The target is a DUF3862 domain-containing protein from Lacticaseibacillus pantheris, and the sequence used here may be a single domain of it. The site is a face of β-strands and the adjoining loops, where hydrophobic side chains lie among polar and charged ones. The binder is an antibody Fv. All structures and binding effects described here are computed predictions, and none has been measured.

Target: MKTDRKNDITLDAYNKITTSTSYDDVNKQLGEPNSINESVFSGTTTLIAVYMNKDMTQFATITFTNNAVSSKTETNLK

Starting design: VH: EVQLVQSGAEVKKPGASVKVSCKASGFTFTSGRIHWVRQRPGQGLEWIGWIYPGDDDTMFDPKFQGKARITVDASISTAYLELSRLRSDDTAVYYCSRFILDYWGQGTLVTVSS VL: AVVMTQTPLSLPVTLGQPASISCKSSQSLQANEGIVNLNWFQQRPGQSPKRLIYLTYIRDSGVPDRFSGSGSGTDFTLKISRVEAEDLGVYYCWQGMHKPATFGQGTKLEIK

Modelled complex:
Amino acid sequence: MKTDRKNDITLDAYNKITTSTSYDDVNKQLGEPNSINESVFSGTTTLIAVYMNKDMTQFATITFTNNAVSSKTETNLK
Amino acid sequence: EVQLVQSGAEVKKPGASVKVSCKASGFTFTSGRIHWVRQRPGQGLEWIGWIYPGDDDTMFDPKFQGKARITVDASISTAYLELSRLRSDDTAVYYCSRFILDYWGQGTLVTVSS
Amino acid sequence: AVVMTQTPLSLPVTLGQPASISCKSSQSLQANEGIVNLNWFQQRPGQSPKRLIYLTYIRDSGVPDRFSGSGSGTDFTLKISRVEAEDLGVYYCWQGMHKPATFGQGTKLEIK
């Protein structure tokens, strides 16, 4: 049974992610990330999350500073 | 914690088949790819193929098409690599890895000798 | 299939000195203006490969900051700013932008 397969993200969904959205709220919109990298420096937490489609040439990279989107990039989202 | 645990070493004769398992834990098994990678003695890494456990789609490097078969049993979060018509140059360590190769199994040595 | 060519194949180094490994693709890996799915792995003797850098420049957790990745188009580089003894082993690049995905042939980092 394959009922819990992560859905692919679209360019439209990516474009709706705004600065200051929390990590949890992004995940509600895009699903669970495929990888995360977190670091803390001088009290600032930086988390980089990668959201990758079934086609691994299609993905979004979203950076959170202190739990708020501070930047985003996408590759090949449709 | 993410883990990929592979089945133990195998010794096979030429012409036989082998099925290597890769049991996953610590992540949602259906959320991304499981890859298989070969490393022959003293050689580099060779990508064999992947399976997407969510819908059982596969892709192979053409040189393994027809030699390798990749399957999953999602009920036990396990991926399999099956190699057929084994030859001595199929002797190698076979690794599984997930997603964009961020976690790797410990490897399974398959030895093919008469 | 896209061929990933690593240079050099063997890289003798003096401990404490920098090292640089090149990975060149036979076709551009650049899609749009986005980040390229080009990744670097280290394999120490007798061990499974370990990912160091993913998506060209992101260091995996626990990877020392002396490792860095860069590049675009067809030309990608892994740098080690000061080589330490635990860095010895073989380094591979791997691309996920073209089907099938392919590894470079590897670069052996060894003490001069």

Residues are numbered sequentially along each chain, not by an antibody scheme. In the starting model, heavy-chain Y52, D55 and D57 gather around target K54, while heavy-chain F99 and I100 rest against target N34 and M52, respectively. Light-chain L55 and I58 cover target I48, V50 and F59 on the strands, and heavy-chain R33 and light-chain W94 meet target M56. Each variant is built from, and compared with, the best design so far, called the current lead.

Heavy-chain T30N, in CDR-H1, is predicted to be harmless but brings no gain. The threonine has no stable contact with the target, and the asparagine only grazes target R5. Exchanging small polar side chains at the rim probably alters too little to matter, and the starting design remains the current lead.

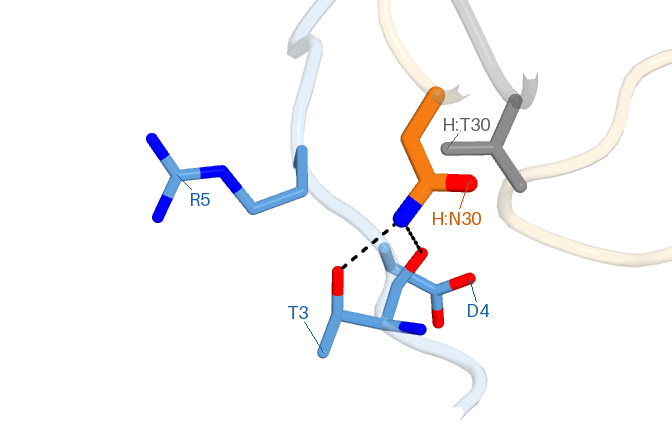
Heavy-chain T30N near target T3, D4 and R5, with the old side chain in gray, the new one in orange and target residues in blue. Only one of the repeated predictions is pictured each time, with dashes for its possible hydrogen bonds; the description keeps to bonds found in a majority of the models.

Heavy-chain D102P, in CDR-H3, is predicted to bind far worse. The aspartate makes only glancing contact with target N34, yet with proline the Fv can no longer be placed reliably on the target. So small a contact hardly explains the result. Proline lacks an amide hydrogen and restricts the backbone, so it may distort the loop that presents heavy-chain F99 and I100. The change is dropped.

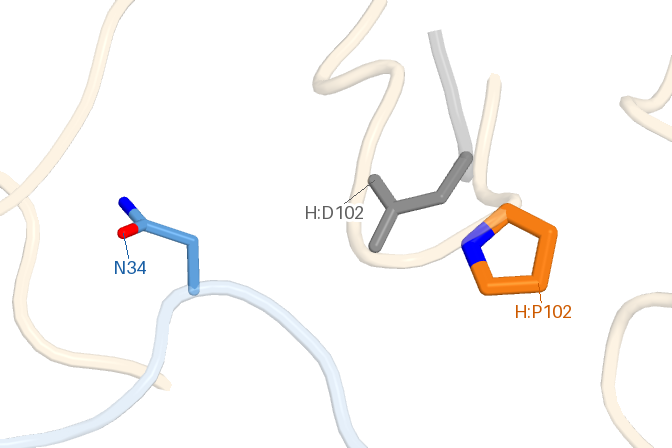
Heavy-chain D102P beside target N34, with the variant laid onto the earlier design's pose.

Light-chain N32L, in CDR-L1, gives a much poorer predicted binder. The asparagine lightly touches target E74, T75 and N76, whereas leucine finds no lasting contact. An amide can donate and accept hydrogen bonds, which plausibly suits this polar stretch better than a hydrocarbon does, although such faint contacts do not fully account for the size of the loss. Asparagine stays.

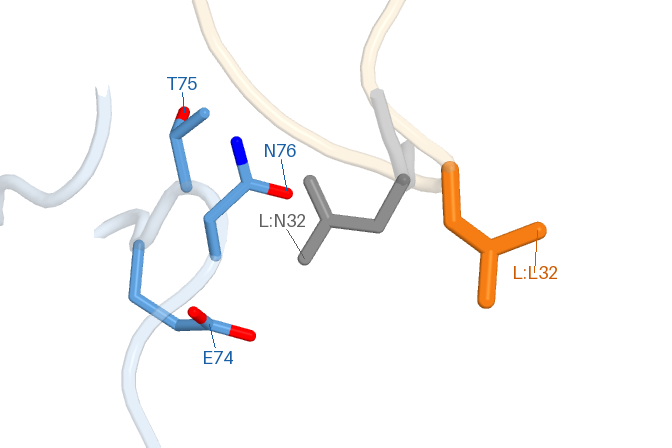
Light-chain N32L with target E74, T75 and N76.

Light-chain E33K, the next position in CDR-L1, is predicted to bind better. The glutamate has no steady partner on the target, but the lysine forms a salt bridge with target E74. Reversing the charge probably turns a repulsion into an attraction. Light-chain N32 also gains packing against target T75 and a backbone hydrogen bond to target N76, and heavy-chain T28 gains a hydrogen bond to target E32, while light-chain N37 loses its packing against target F59. This variant becomes the current lead.

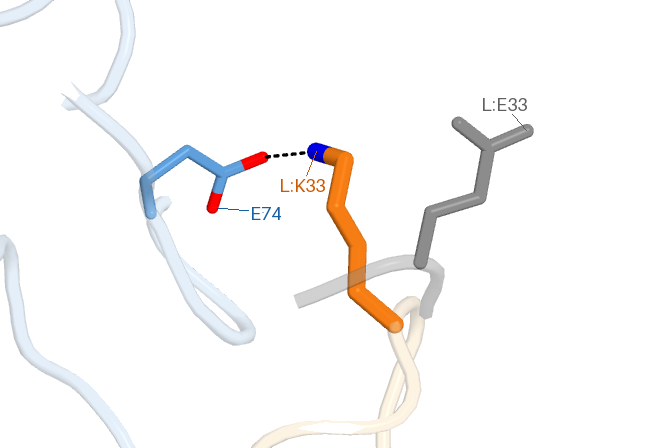
Light-chain E33K with target E74.

Light-chain L55W, in CDR-L2, is predicted to be very harmful. The leucine sits against target V50 and F59. Tryptophan keeps those partners, reaches target M52 and hydrogen-bonds to target S35, but the Fv shifts on the target. The light chain picks up further contacts, while heavy-chain T28 and S31 lose their hydrogen bonds to target E32 and N34, and heavy-chain R33 comes off target M56. The indole seems too bulky to fit without unseating the heavy chain, and leucine is retained.

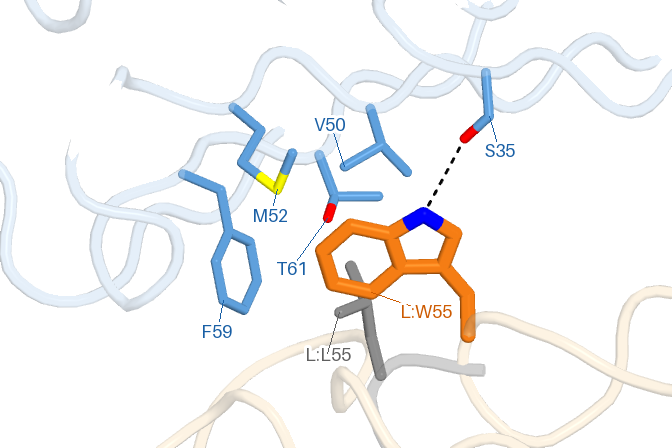
Light-chain L55W among target S35, V50, M52, F59 and T61.

With light-chain A31N, in CDR-L1, the Fv is predicted to bind worse. The alanine only brushes target T75 and N76, and the asparagine adds a hydrogen bond to the latter. However, neighbouring light-chain N32 loses its hydrogen bonds to target E74 and N76 and its packing against target T75. The new amide appears to compete with a better-placed one, a cost that restored contact between light-chain N37 and target F59 does not offset. The current lead is unchanged.

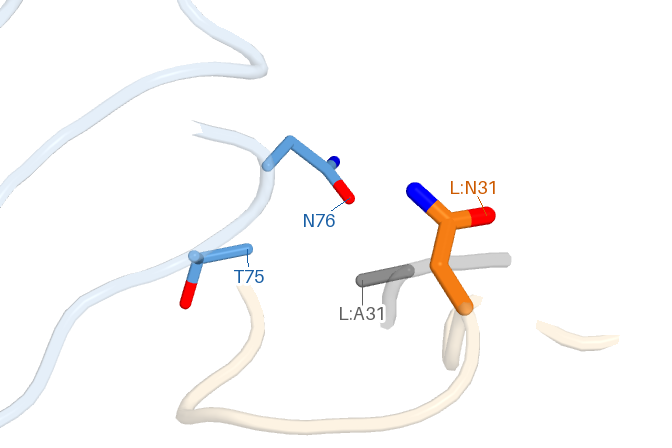
Light-chain A31N beside target T75 and N76.

Light-chain A101P, in CDR-L3, leaves predicted binding about the same. The alanine makes no stable contact, while the proline ring lies against target M56. Elsewhere, light-chain S61 loses a hydrogen bond to the backbone of target E38. The hydrophobic gain and the polar loss may cancel, or both may be minor, and the change is not carried forward.

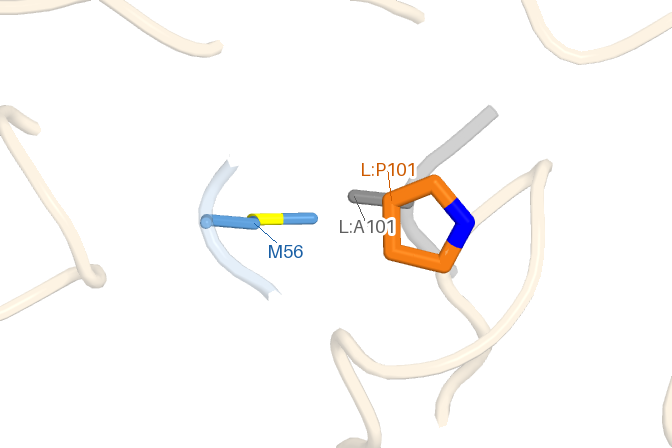
Light-chain A101P with target M56.

Heavy-chain Y52K, in CDR-H2, makes a far poorer predicted binder. The tyrosine lies against target K54, whereas the lysine variant yields no dependable model of the complex. An aromatic ring offers a flat surface for the aliphatic part of a lysine side chain. The change probably both removes that support and brings a positive charge next to another, so the current lead keeps its tyrosine.

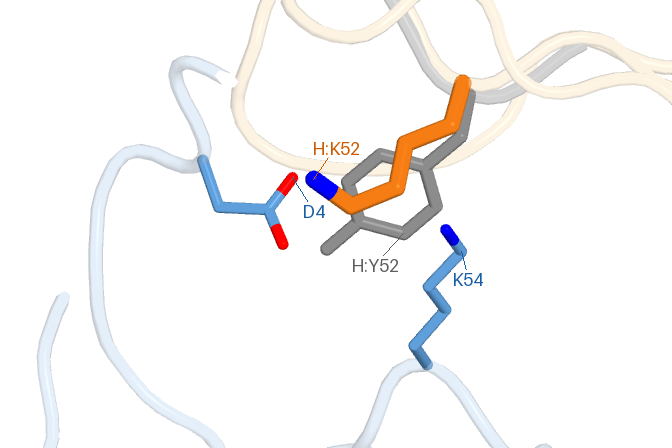
Heavy-chain Y52K near target D4 and K54, with the variant laid onto the earlier design's pose.

Light-chain R59K, in CDR-L2, is predicted to be neutral. Both residues hydrogen-bond to target N37 through their own backbone. That bond needs no particular side chain, and the positive charge is conserved, which likely explains the tolerance. The change is not adopted.

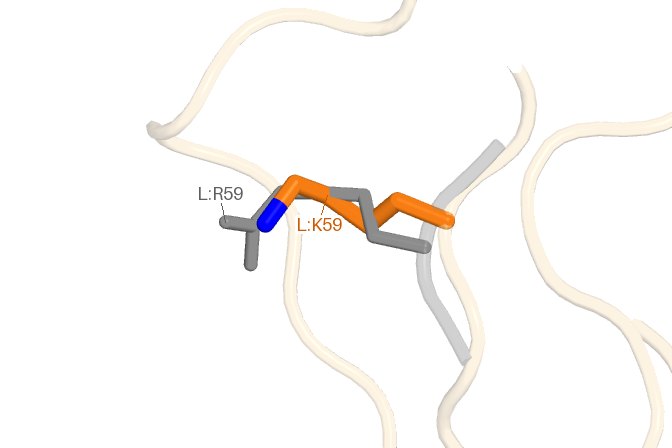
Light-chain R59K, with no target residue close enough to be drawn.

Light-chain I35P, in CDR-L1, is predicted to be helpful. The isoleucine touches target F59 and makes a backbone hydrogen bond to target T75, and proline keeps only the bond. Across the interface, heavy-chain F99 gains packing against target S35, V50 and M52, although light-chain N32 loses contacts with target E74 and T75, and light-chain R51 loses a hydrogen bond to target S35. Proline may hold the loop in a shape suited to binding and let the Fv settle differently on the strands. The change joins light-chain E33K in the current lead.

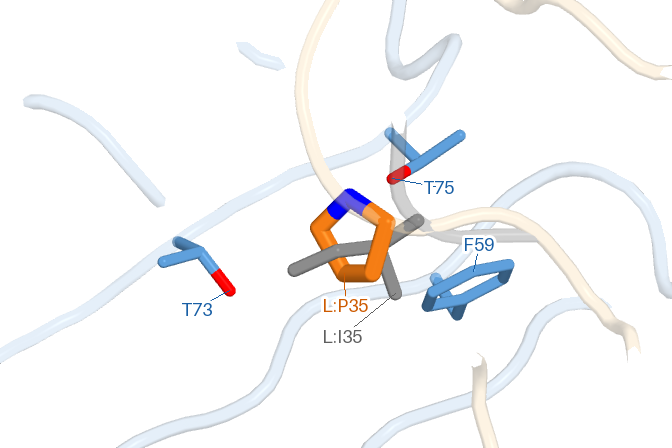
Light-chain I35P with target F59, T73 and T75.

Heavy-chain T30L is predicted to bind worse. The threonine now skims target T3 and D4, and leucine instead leans on target K2. Light-chain N32 and S61 regain hydrogen bonds, but heavy-chain F99 loses its packing against target S35, V50 and M52. Unlike the small, polar asparagine tolerated earlier, a hydrophobic residue may suit this charged rim poorly and disturb the fit at the centre. Threonine is kept.

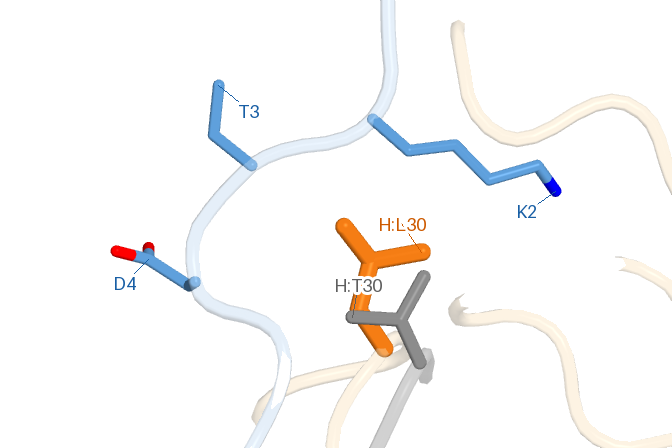
Heavy-chain T30L near target K2, T3 and D4.

Heavy-chain G32A in CDR-H1 and light-chain S61N in CDR-L2, made together, are predicted to bind about as well as the current lead. Neither glycine nor alanine at the heavy-chain position engages the target steadily. The light-chain serine lightly touches target N37 and E38, whereas asparagine rests against target N37 and hydrogen-bonds to it and to the backbone of target I36. Light-chain Y54 gains contacts with target S35 and N37, while heavy-chain F99 leaves target S35 and V50. Gains and losses may balance, but the effects of the changes cannot be separated, and neither is kept.

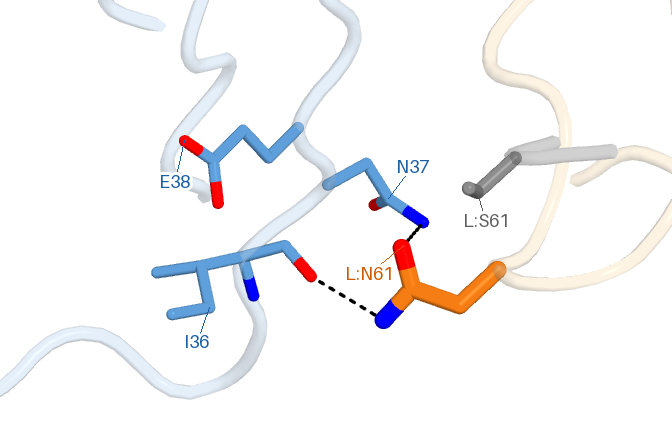
Light-chain S61N with target I36, N37 and E38.

Heavy-chain D55E, in CDR-H2, is a poorer predicted binder. The aspartate forms a salt bridge with target K54. Glutamate preserves it, packs against that lysine and also pairs with target R5. Despite this and some new light-chain contacts, heavy-chain F99 withdraws from target S35 and V50, and light-chain I58 from target I48. The extra methylene may win local contacts at the expense of packing on the strands, and aspartate remains.

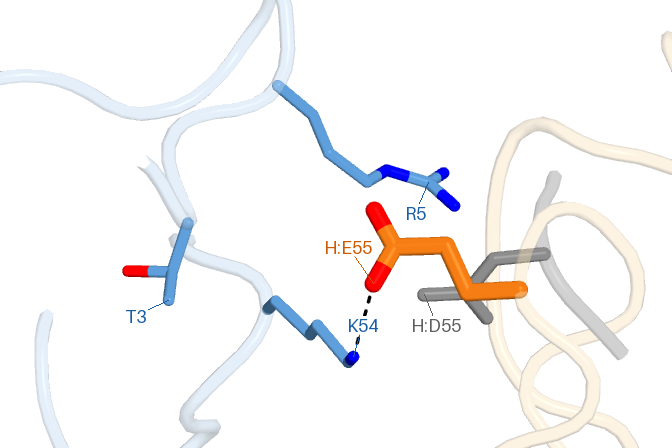
Heavy-chain D55E with target T3, R5 and K54.

Light-chain P35G is predicted to be harmful. The backbone hydrogen bond to target T75 survives, and light-chain S61 even gains one to the backbone of target E38, so the contacts do not explain the result. Loop stiffness might: both glycine and the original isoleucine allow more backbone freedom than proline, and a more mobile loop costs more to order on binding. The current lead keeps proline.

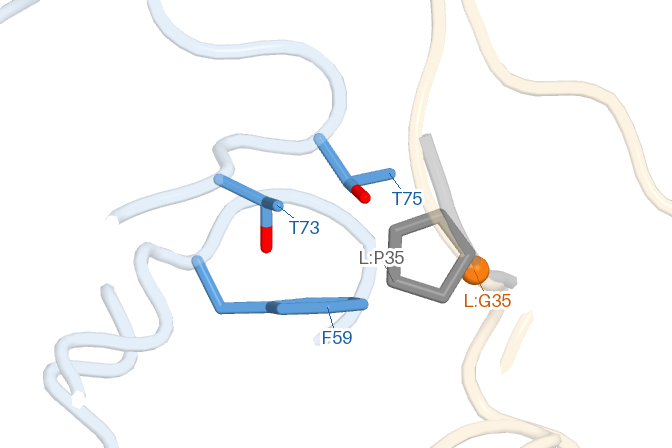
Light-chain P35G with target F59, T73 and T75.

With heavy-chain D57E, in CDR-H2, the Fv is predicted to bind worse. The aspartate both packs against target K54 and forms a salt bridge with it, while glutamate keeps only the bridge. Heavy-chain F99 loses target N34, S35 and V50, though heavy-chain I100 gains target M56 and light-chain Y54 gains target S35. As at heavy-chain position 55, the length of the acid seems to matter even when its charge is preserved. The change is discarded.

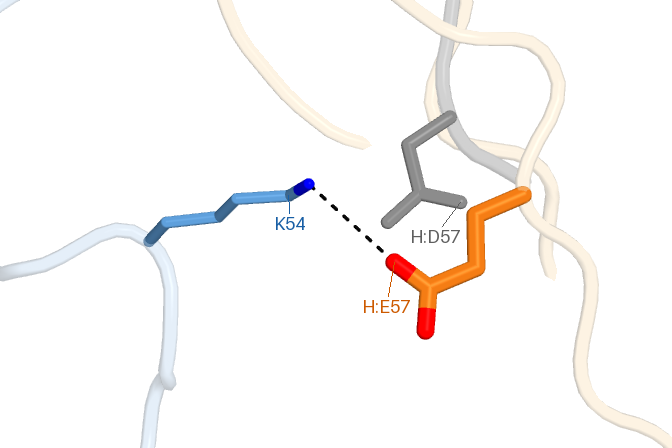
Heavy-chain D57E beside target K54.

Light-chain D60Q, in CDR-L2, is predicted to bind much worse. Both residues only graze target N37, so direct contact offers no explanation. Light-chain R51 regains its hydrogen bond to target S35, while heavy-chain F99 loses target S35, V50 and M52. The short, charged aspartate may help organise the surrounding loop, and it is retained.

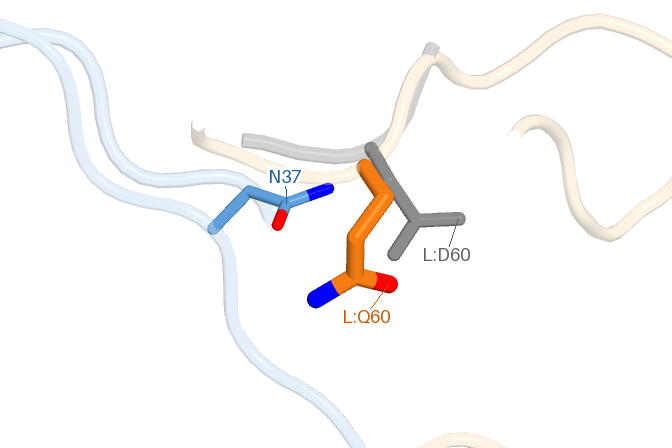
Light-chain D60Q beside target N37.

Light-chain L55V yields a poorer predicted binder. Valine contacts target V50 and F59 just as leucine does. Light-chain R51 and Y54 gain contacts with target S35, but heavy-chain F99 again loses target S35, V50 and M52. The shorter, β-branched side chain probably fills the space less well. Given the result with tryptophan, the position appears sensitive to size and shape, and leucine stays.

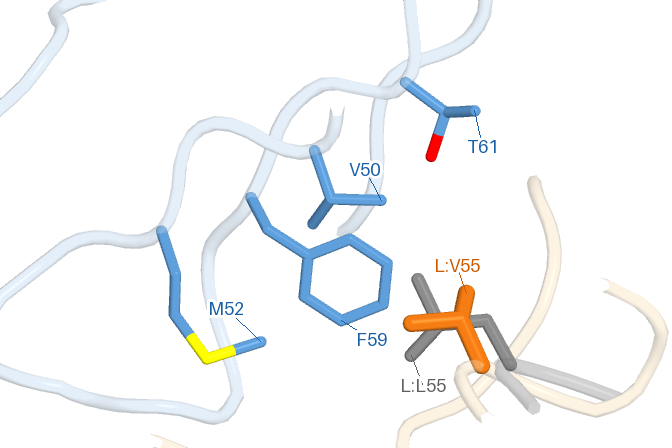
Light-chain L55V among target V50, M52, F59 and T61.

Heavy-chain G32N and R33N, made together in CDR-H1, are predicted to be helpful. Where glycine has no steady contact, heavy-chain N32 hydrogen-bonds to target N34. Heavy-chain N33 preserves the arginine's hydrogen bond to the backbone of target K54 and packs against that lysine instead of target M56. Heavy-chain H35 now reaches target M56, and heavy-chain W50 meets target K54 and M56, while light-chain R59 loses its backbone bond to target N37. Removing a long, positive side chain near the target lysine may admit these rings, and the added hydrogen bond may also help, but neither change can be credited alone. Both enter the current lead.

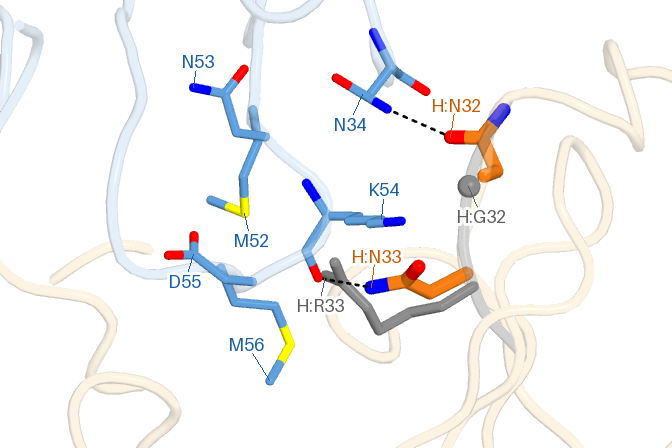
Heavy-chain G32N and R33N with target N34, M52, N53, K54, D55 and M56.

The best design overall carries heavy-chain G32N and R33N with light-chain E33K and I35P. It is predicted to bind far better than the starting design, and its interface is modelled with confidence.

Final design: VH: EVQLVQSGAEVKKPGASVKVSCKASGFTFTSNNIHWVRQRPGQGLEWIGWIYPGDDDTMFDPKFQGKARITVDASISTAYLELSRLRSDDTAVYYCSRFILDYWGQGTLVTVSS VL: AVVMTQTPLSLPVTLGQPASISCKSSQSLQANKGPVNLNWFQQRPGQSPKRLIYLTYIRDSGVPDRFSGSGSGTDFTLKISRVEAEDLGVYYCWQGMHKPATFGQGTKLEIK

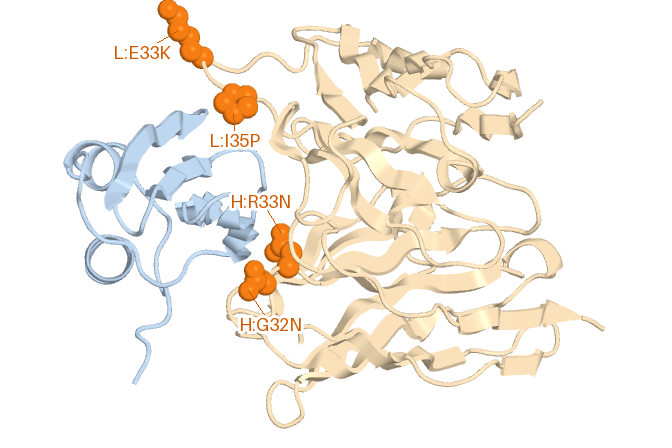
The whole final complex, with the target in pale blue, the binder in pale orange and the side chains that differ from the start as orange spheres.

For this target, the predictions favor a closely fitted hydrophobic centre. Heavy-chain F99 and I100 and light-chain L55 and I58 supply aromatic and aliphatic cover for target I48, V50, M52 and F59, with leucine preferred over both tryptophan and valine at light-chain position 55. Many poorer predicted binders lose some of the packing of heavy-chain F99, although a neutral variant does too, so that loss is only a warning sign.

At the target loop bearing K54 and M56, the predictions favor short acids and aromatic rings. Aspartates at heavy-chain positions 55 and 57 pair with the lysine, heavy-chain W50 and Y52 lie against it, and heavy-chain H35 and W50 and light-chain W94 surround the methionine. Asparagines at heavy-chain positions 32 and 33, favored as a pair, bond to target N34 and the backbone of target K54. Along target E74 to N76, the preferred light-chain residues are a small alanine at 31, a polar asparagine at 32, a positive lysine at 33 and a rigid proline at 35. Near target N37, aspartate is preferred at light-chain position 60.

The predictions argue against lysine at heavy-chain position 52, longer acids around target K54, leucine at heavy-chain position 30 or light-chain position 32, and proline at heavy-chain position 102. They also caution against judging a change by its own new contacts, since several side chains that touch more of the target give poorer predicted binders while contacts elsewhere are lost.